A nanobody against a PTS EIIB type-2 domain

A glutamate on a target helix sits at the middle of this site, hydrogen bonded to the starting nanobody's CDR2 loop, with a short strand alongside. The target is a PTS EIIB type-2 domain-containing protein. All structures and binding effects here are computed predictions, not measurements.

Target sequence: MAGEKRILVACGTGVCTSTMAINKLKDALDKRGKLKLVKINQCKIAELASMAGENDLVVATTQVSAKINIPVVLGTAFLTGVGVDQVVEEIIGLLKI

Starting nanobody: DVQLVESGGGLVQPGGSLRLSCAYSGSIDGITTVDWYRQAPGKERELVAGIVVAKNVIADSTNYADSVKGRFTISRDSAKNTVYLQMNSLKPEDTAVYYCNADQYKYGRDYNYWGQGTQVTVSS

Folding the sequences together gives this model.
Amino acid sequence: MAGEKRILVACGTGVCTSTMAINKLKDALDKRGKLKLVKINQCKIAELASMAGENDLVVATTQVSAKINIPVVLGTAFLTGVGVDQVVEEIIGLLKI
Amino acid sequence: DVQLVESGGGLVQPGGSLRLSCAYSGSIDGITTVDWYRQAPGKERELVAGIVVAKNVIADSTNYADSVKGRFTISRDSAKNTVYLQMNSLKPEDTAVYYCNADQYKYGRDYNYWGQGTQVTVSS
């Protein structure tokens, strides 16, 4: 869809941590009326370099050493539940949605 | 309000180098990007380089105008709330007033700020 922004959520280990981070991100975006403006994909950190080119922003739940030409946001807040509002506002600002 | 202060401009010979600084201060929560623009006499203001400075970004995302790629490098020091533009291999065509510009998103609103500019003169 024209105007849709794509977020790639990259997790280092464990399917449960990626599901939890994505659910927290979706909930925070939905509370702000922004969820319908994005498509959320996920990958393992190892896949990040090959998958980033189709996306507008990465949310990584751990450090990233690969060189990525789009913004990479550290999203540990989505695992801890602390500071979610600040990180989500940054994501919205960076995506211009 | 956010204030942007540019510094580091001056007179330099062709082939020389200068480093510009853009310090941002005030209510800076939610600043996402800082860009350098320039305006030469008789020309429109043009984008030179940009960098993402958002607090939780862990891999710098930068972009450059084609005319400065390979010669200019944009960087940041988040502890000092400062963005730098390292200008190498300067040419007379780089003569301009250089402005920094910042985007901010907070409380559901977009804001944009300009500095006052710093003069760069490359004299042959």

Numbering is sequential along each chain, not an antibody scheme, and that glutamate is Glu90. CDR2 also pairs with the target's strand at Val72 and Leu74, while CDR1 and CDR3 meet the stretch from Glu89 to Lys96. Each variant adds mutations to the running best nanobody, and they carry forward only if it takes over that role.

The first variant changes Lys55 to Arg in CDR2 and Arg109 to Lys in CDR3. The Lys55 backbone hydrogen bonds to target Glu90, while Arg109 has no lasting contact. The modelled interaction is essentially unchanged. Arg55 keeps the backbone bond and adds a hydrogen bond to target Gln86, which apparently counts for little.

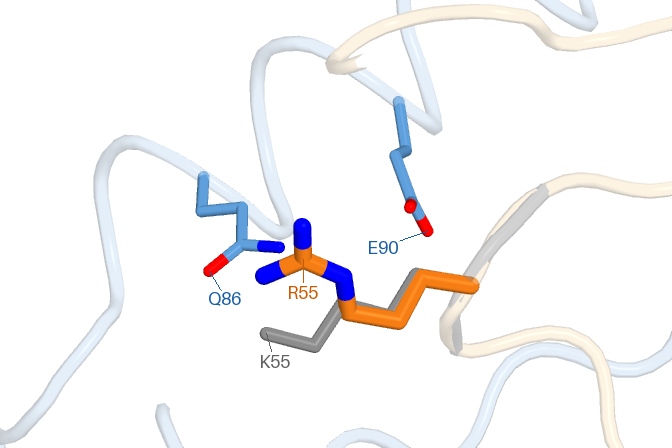
Lys55 to Arg beside target Gln86 and Glu90, with the old side chain gray, the new one orange and target residues blue. In every panel, a dashed line is a polar contact in that particular model; only those that persist from model to model count as bonds in the text.

Next come Asn56 to His and Lys106 to Arg. Asn56 pairs backbone to backbone with target Leu74 and both packs against and hydrogen bonds to Glu90; Lys106 only grazes Glu89. This is a better predicted binder and becomes the running best. His56 preserves those contacts and also reaches target Val87, while Arg106 stays peripheral. The ring's extra packing is the likelier cause, though neither mutation is tested alone.

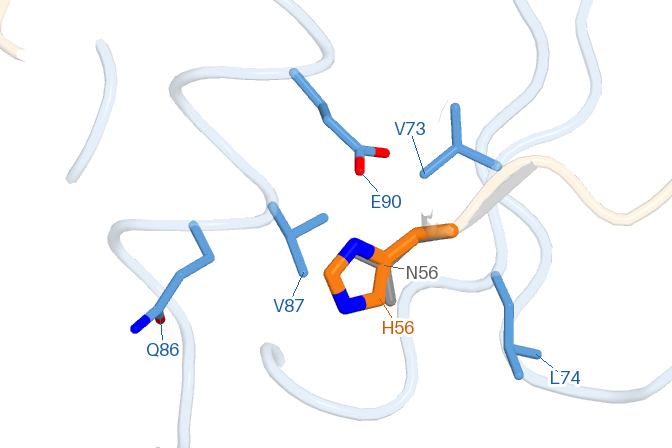
Asn56 to His among target Val73, Leu74, Gln86, Val87 and Glu90.

Val57 to Arg is paired with Ile58 to Pro. Val57 lightly brushes target Val72, Val73, Glu90 and Leu94. Ile58 lies against target Gln63, Val64, Val72 and Leu74, sharing a backbone hydrogen bond with Val72. By the model, binding becomes far less likely, and no reliable pose emerges. Proline lacks an amide hydrogen and could break the strand pairing, while arginine may be too bulky for its surroundings.

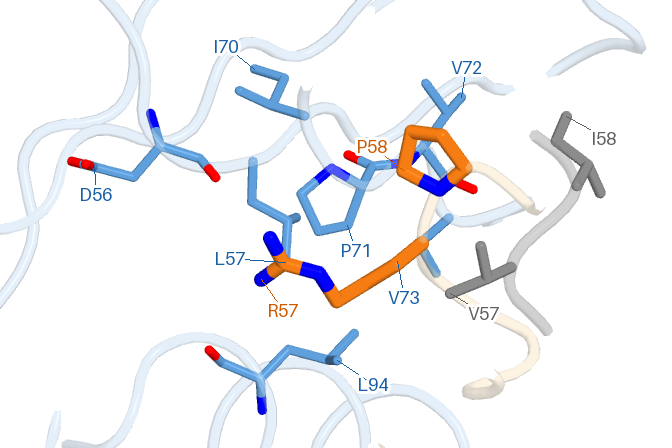
Val57 to Arg and Ile58 to Pro, laid onto the earlier pose near target Pro71, Val72, Val73 and Leu94.

Another variant takes His56 to Thr, beside target Val87 and Glu90, and Tyr107 to Asn, where the backbone hydrogen bonds to target Glu89. The modelled interaction gets much weaker. Thr56 retains the histidine's contacts, but Asn107 loses the bond to Glu89. That suggests a shifted CDR3, although threonine could also fit less well than its contacts imply.

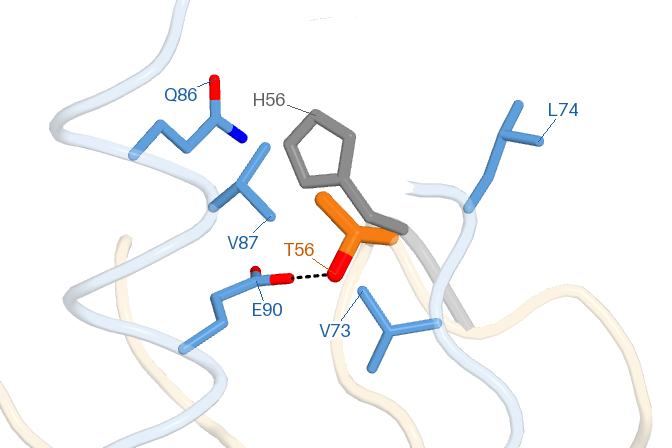
His56 to Thr with target Leu74, Gln86, Val87 and Glu90.

Tyr107 to Ser and Gly108 to Asn alter that same Glu89-bonded residue and its neighbor, which just skims the glutamate. Predicted binding stays about level, so neither is kept. Ser107 maintains the backbone bond, and Asn108 only brushes target Lys34 and Glu89. The aromatic ring at 107 therefore seems dispensable.

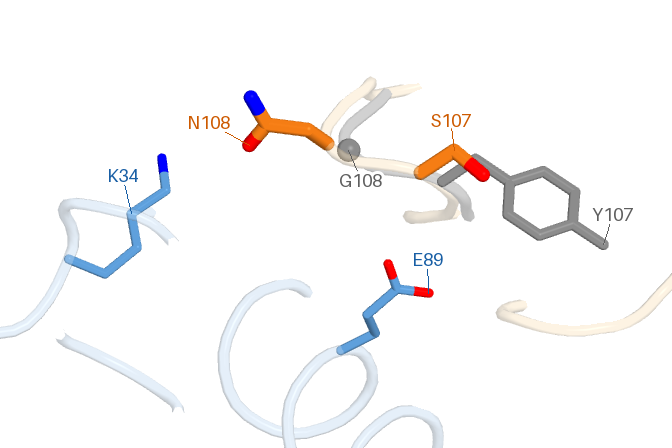
Tyr107 to Ser and Gly108 to Asn near target Lys34 and Glu89.

Thr32 to Ala in CDR1 comes with Gly108 to Asp. The threonine rests on target Gly93 and Leu94, and the glycine lies at the fringe of Glu89. Together they are expected to hurt. Ala32 loses Gly93, while Asp108 forms a salt bridge with the target's Arg32 but brings negative charge close to Glu89. Lost packing, repulsion or both may outweigh the new bridge.

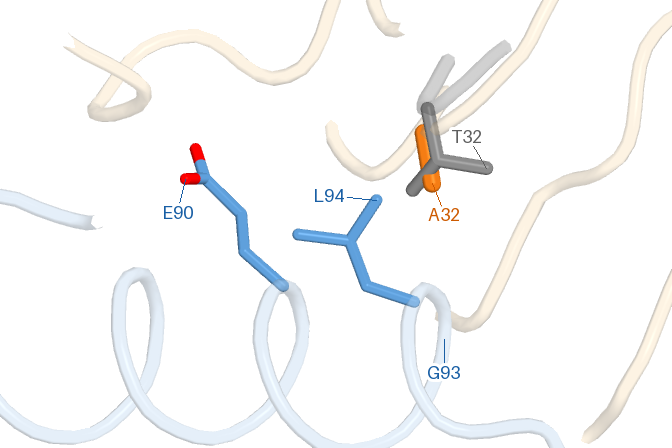
Thr32 to Ala opposite target Glu90, Gly93 and Leu94.

Tyr105 to Lys replaces a CDR3 ring lying across target Glu89, Ile92 and Gly93. The result is a poorer predicted binder. Lysine still covers Ile92 and Gly93 but gives up Glu89 and approaches the like-charged target Lys34; binder Thr32 also slips off Gly93. A helical glycine leaves a flat patch, which probably suits a ring better than a flexible, charged chain.

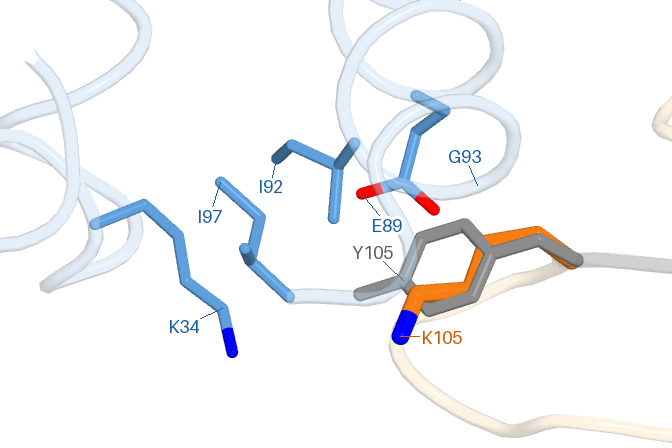
Tyr105 to Lys among target Lys34, Glu89, Ile92, Gly93 and Ile97.

Ala54 to Val enlarges a CDR2 residue tucked against target Glu90 and Leu94. Predicted binding falls sharply. Valine touches the same residues, but the backbone bonds from Lys55 to target Glu90 and Tyr107 to target Glu89 disappear, as does Tyr105's packing against Glu89. New contacts, from His56 to target Gln86 and Tyr105 to target Lys96 and Ile97, do not compensate. The added bulk seems to push the loops out of position.

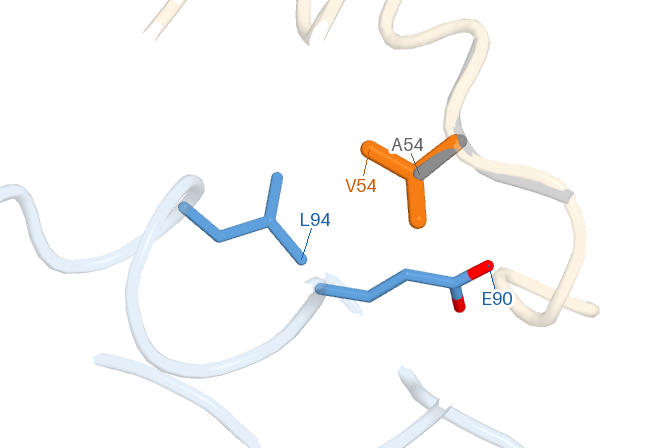
Ala54 to Val against target Glu90 and Leu94.

Ala59 to Gly removes a methyl group that leans on target Val72. The modelled interaction gets stronger, and Gly59 joins His56 and Arg106 in the running best. The glycine has no persistent target contact, so contacts do not explain the gain. Its backbone freedom might let CDR2 settle more comfortably.

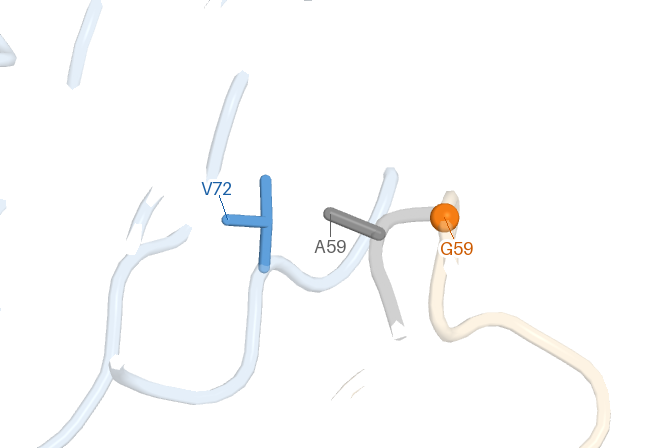
Ala59 to Gly next to target Val72.

His56 to Ala and Ile58 to Ser shorten both strand-pairing residues, the first packed against target Val87 and Glu90, the second against Val64, Val72 and Leu74. This variant is less likely to bind, by the model. The backbone bonds survive, but Ala56 loses the packing and side-chain hydrogen bond with Glu90, and Ser58 loses its hydrophobic contacts. Side chains apparently add something to the pairing, though their shares cannot be separated.

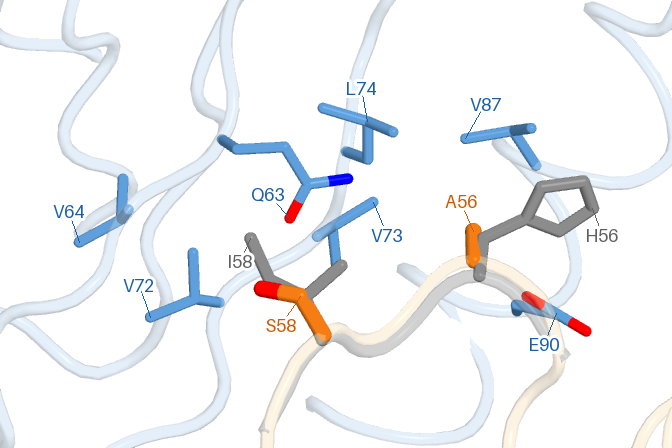
His56 to Ala and Ile58 to Ser with target Val64, Val72, Leu74, Val87 and Glu90.

Tyr105 to Glu revisits the ring over target Glu89, Ile92 and Gly93. It is expected to hurt badly. Glutamate touches the same residues, so contacts alone give no explanation. Plausibly, it is costly to strip water from a carboxylate beside Glu89, and the slimmer side chain covers the helix less well.

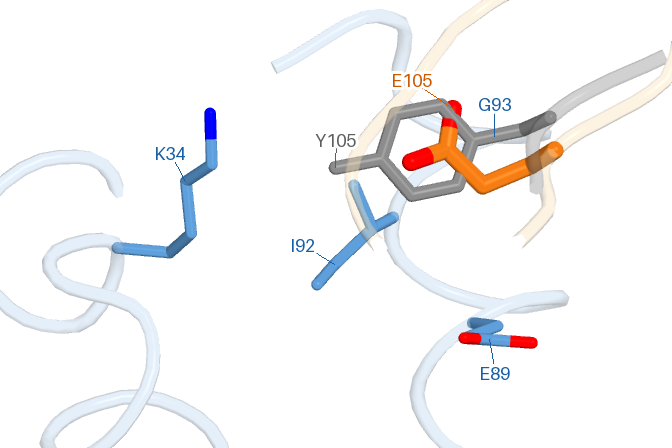
Tyr105 to Glu beside target Lys34, Glu89, Ile92 and Gly93.

His56 to Val is combined with Tyr107 to Asn, changing residues that hydrogen bond to target Glu90 and Glu89, respectively. This makes a far poorer predicted binder, with no dependable placement on the target. Valine's side chain cannot hydrogen bond, but Asn107 was also in the threonine variant. The asparagine, a beta-branched residue at 56, or both could be responsible.

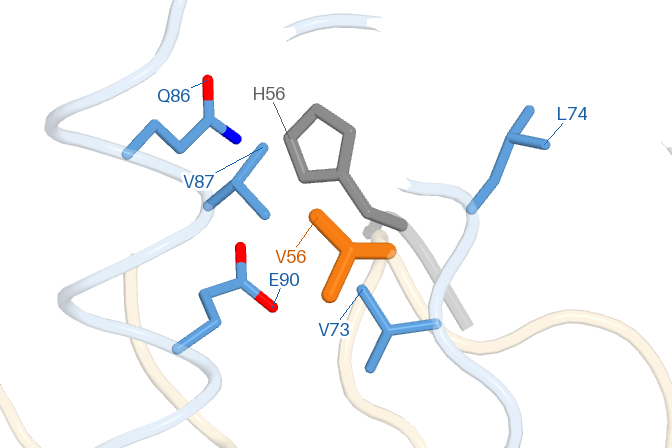
His56 to Val with target Leu74, Gln86, Val87 and Glu90.

Ala54 to Asn puts an amide where the running best has a methyl against target Glu90. The model finds binding much less likely and cannot settle on a pose. Since both a polar and a nonpolar replacement fare badly, size is probably the constraint here.

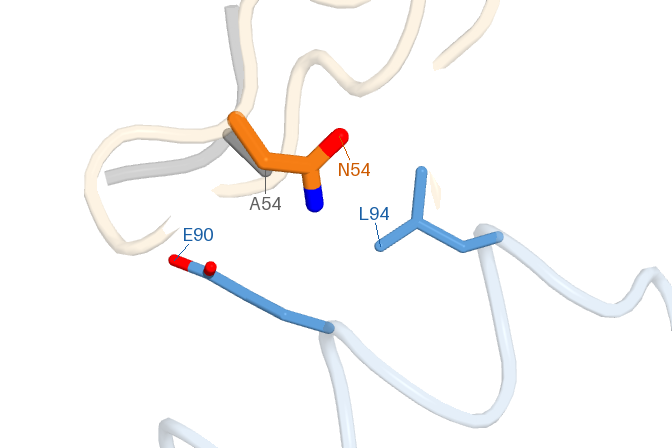
Ala54 to Asn near target Glu90 and Leu94.

Lys55 to Arg returns alongside Ile58 to Val. The lysine's backbone bonds to target Glu90, and the isoleucine covers Val64, Val72 and Leu74. Little changes in the predicted interaction, and the running best stands. Both backbone bonds persist, though Val58 packs only against Val72. A smaller hydrophobic residue appears adequate at 58.

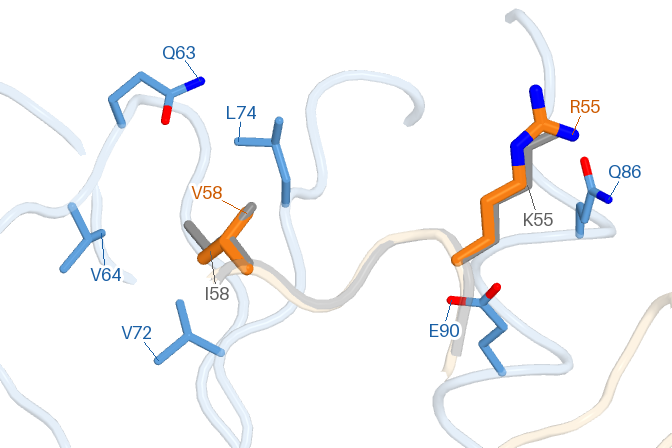
Lys55 to Arg and Ile58 to Val with target Val64, Val72, Leu74, Gln86 and Glu90.

Val52 to Ala trims a side chain resting on target Leu94, while His56 to Tyr enlarges the ring over Val87 and Glu90. The modelled interaction weakens. Ala52 scarcely reaches Leu94. Tyr56 gains packing and a hydrogen bond with target Gln86 but drops the side-chain bond to Glu90. Either loss could account for the result.

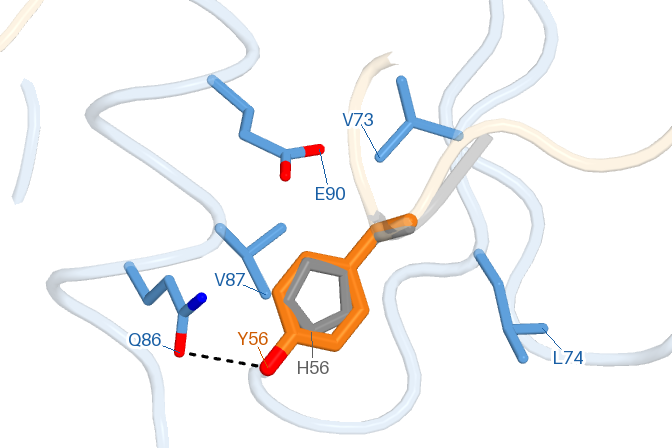
His56 to Tyr among target Leu74, Gln86, Val87 and Glu90.

In CDR3, Tyr105 to Asn accompanies Tyr107 to Phe. The first tyrosine spans target Glu89, Ile92 and Gly93, and the second bonds to Glu89 through its backbone. The pair is expected to hurt considerably. Asn105 retains only Gly93, Phe107 loses the backbone bond, and binder Thr32 leaves Gly93. Because position 107 tolerated serine, the missing ring at 105 is the stronger suspect, though phenylalanine may contribute.

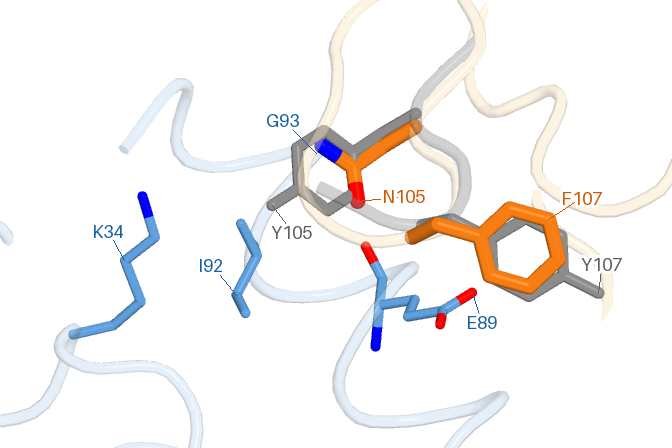
Tyr105 to Asn and Tyr107 to Phe near target Lys34, Glu89, Ile92 and Gly93.

His56 to Ser and Tyr105 to His change the ring on target Val87 and Glu90 and the ring on Glu89, Ile92 and Gly93. A poorer predicted binder results. Ser56 keeps the hydrogen bonds but not the packing. His105 keeps the tyrosine's packing partners and hydrogen bonds to Glu89, while binder Tyr107 loses its own bond there. Reduced packing at 56 or the rearrangement around Glu89 may be the cost.

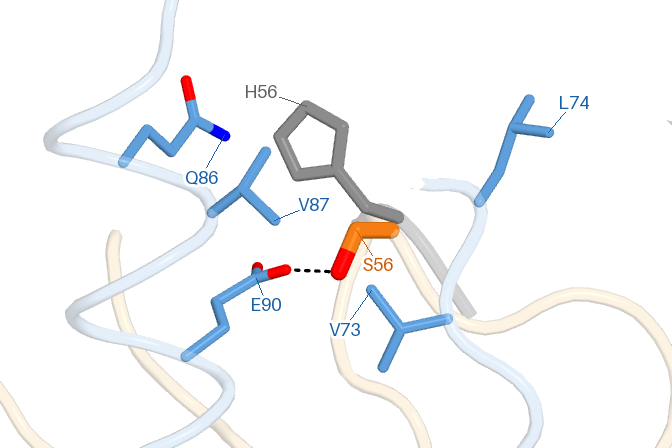
His56 to Ser beside target Leu74, Gln86, Val87 and Glu90.

Thr32 to Ile is paired with Gln104 to Arg. The threonine sits on target Gly93 and Leu94, and the glutamine makes no sustained contact. The mutations are expected to help, and both enter the running best. Ile32 extends its packing to Glu90. Arg104 has no stable partner on the target, but binder Arg106 now forms a salt bridge with Glu89. Fuller packing and more positive charge near an acidic helix are both plausible causes, and this variant cannot distinguish them.

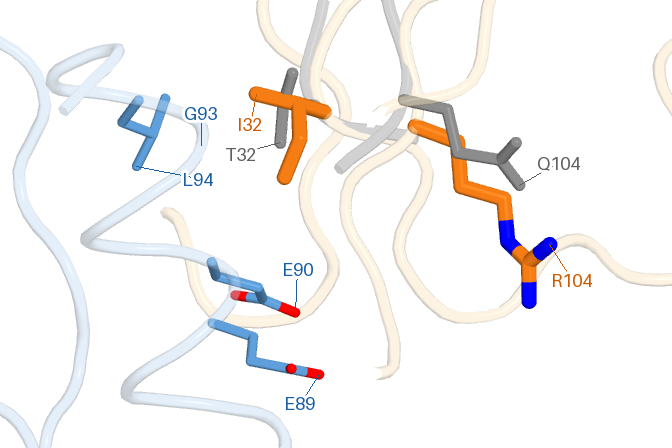
Thr32 to Ile and Gln104 to Arg with target Glu89, Glu90, Gly93 and Leu94.

That variant is the best overall and a far better predicted binder than the start. It carries Thr32 to Ile, Asn56 to His, Ala59 to Gly, Gln104 to Arg and Lys106 to Arg.

Final nanobody: DVQLVESGGGLVQPGGSLRLSCAYSGSIDGIITVDWYRQAPGKERELVAGIVVAKHVIGDSTNYADSVKGRFTISRDSAKNTVYLQMNSLKPEDTAVYYCNADRYRYGRDYNYWGQGTQVTVSS

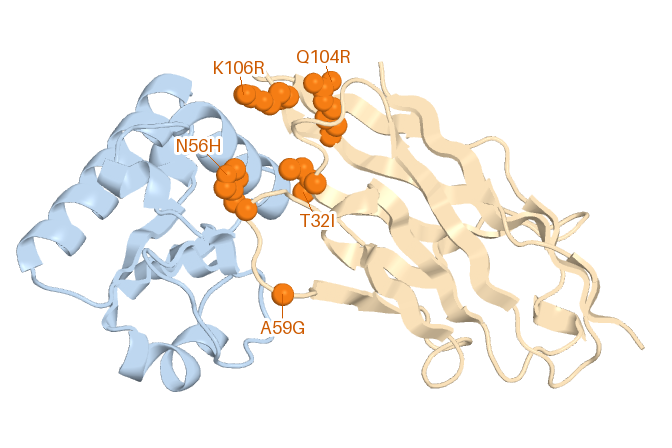
The final complex, target pale blue and binder pale orange, with side chains that differ from the start as orange spheres.

The predictions favor a binder that pairs with the target's strand while packing closely along its acidic helix. In CDR2, the backbones of positions 56 and 58 bond to target Leu74 and Val72, and those of 55 and 56 to Glu90. Histidine appears to suit 56, combining packing with a side-chain bond to Glu90, although it is never changed alone. Position 54 favors the small alanine, 58 takes isoleucine or valine, and 59 does better as glycine. Valine at 52 and isoleucine at 32 provide hydrophobic cover for target Leu94.

In CDR3, the model favors tyrosine at 105 over target Ile92 and Gly93, with backbone bonds from 107 and 108 and a salt bridge from Arg106 converging on Glu89. It disfavors extra bulk at 54 and either charge at 105. On the less direct evidence of paired mutations, it also argues against proline or serine at 58, arginine at 57, asparagine at 107, aspartate at 108, and shrinking the side chains at 32, 52 or 56.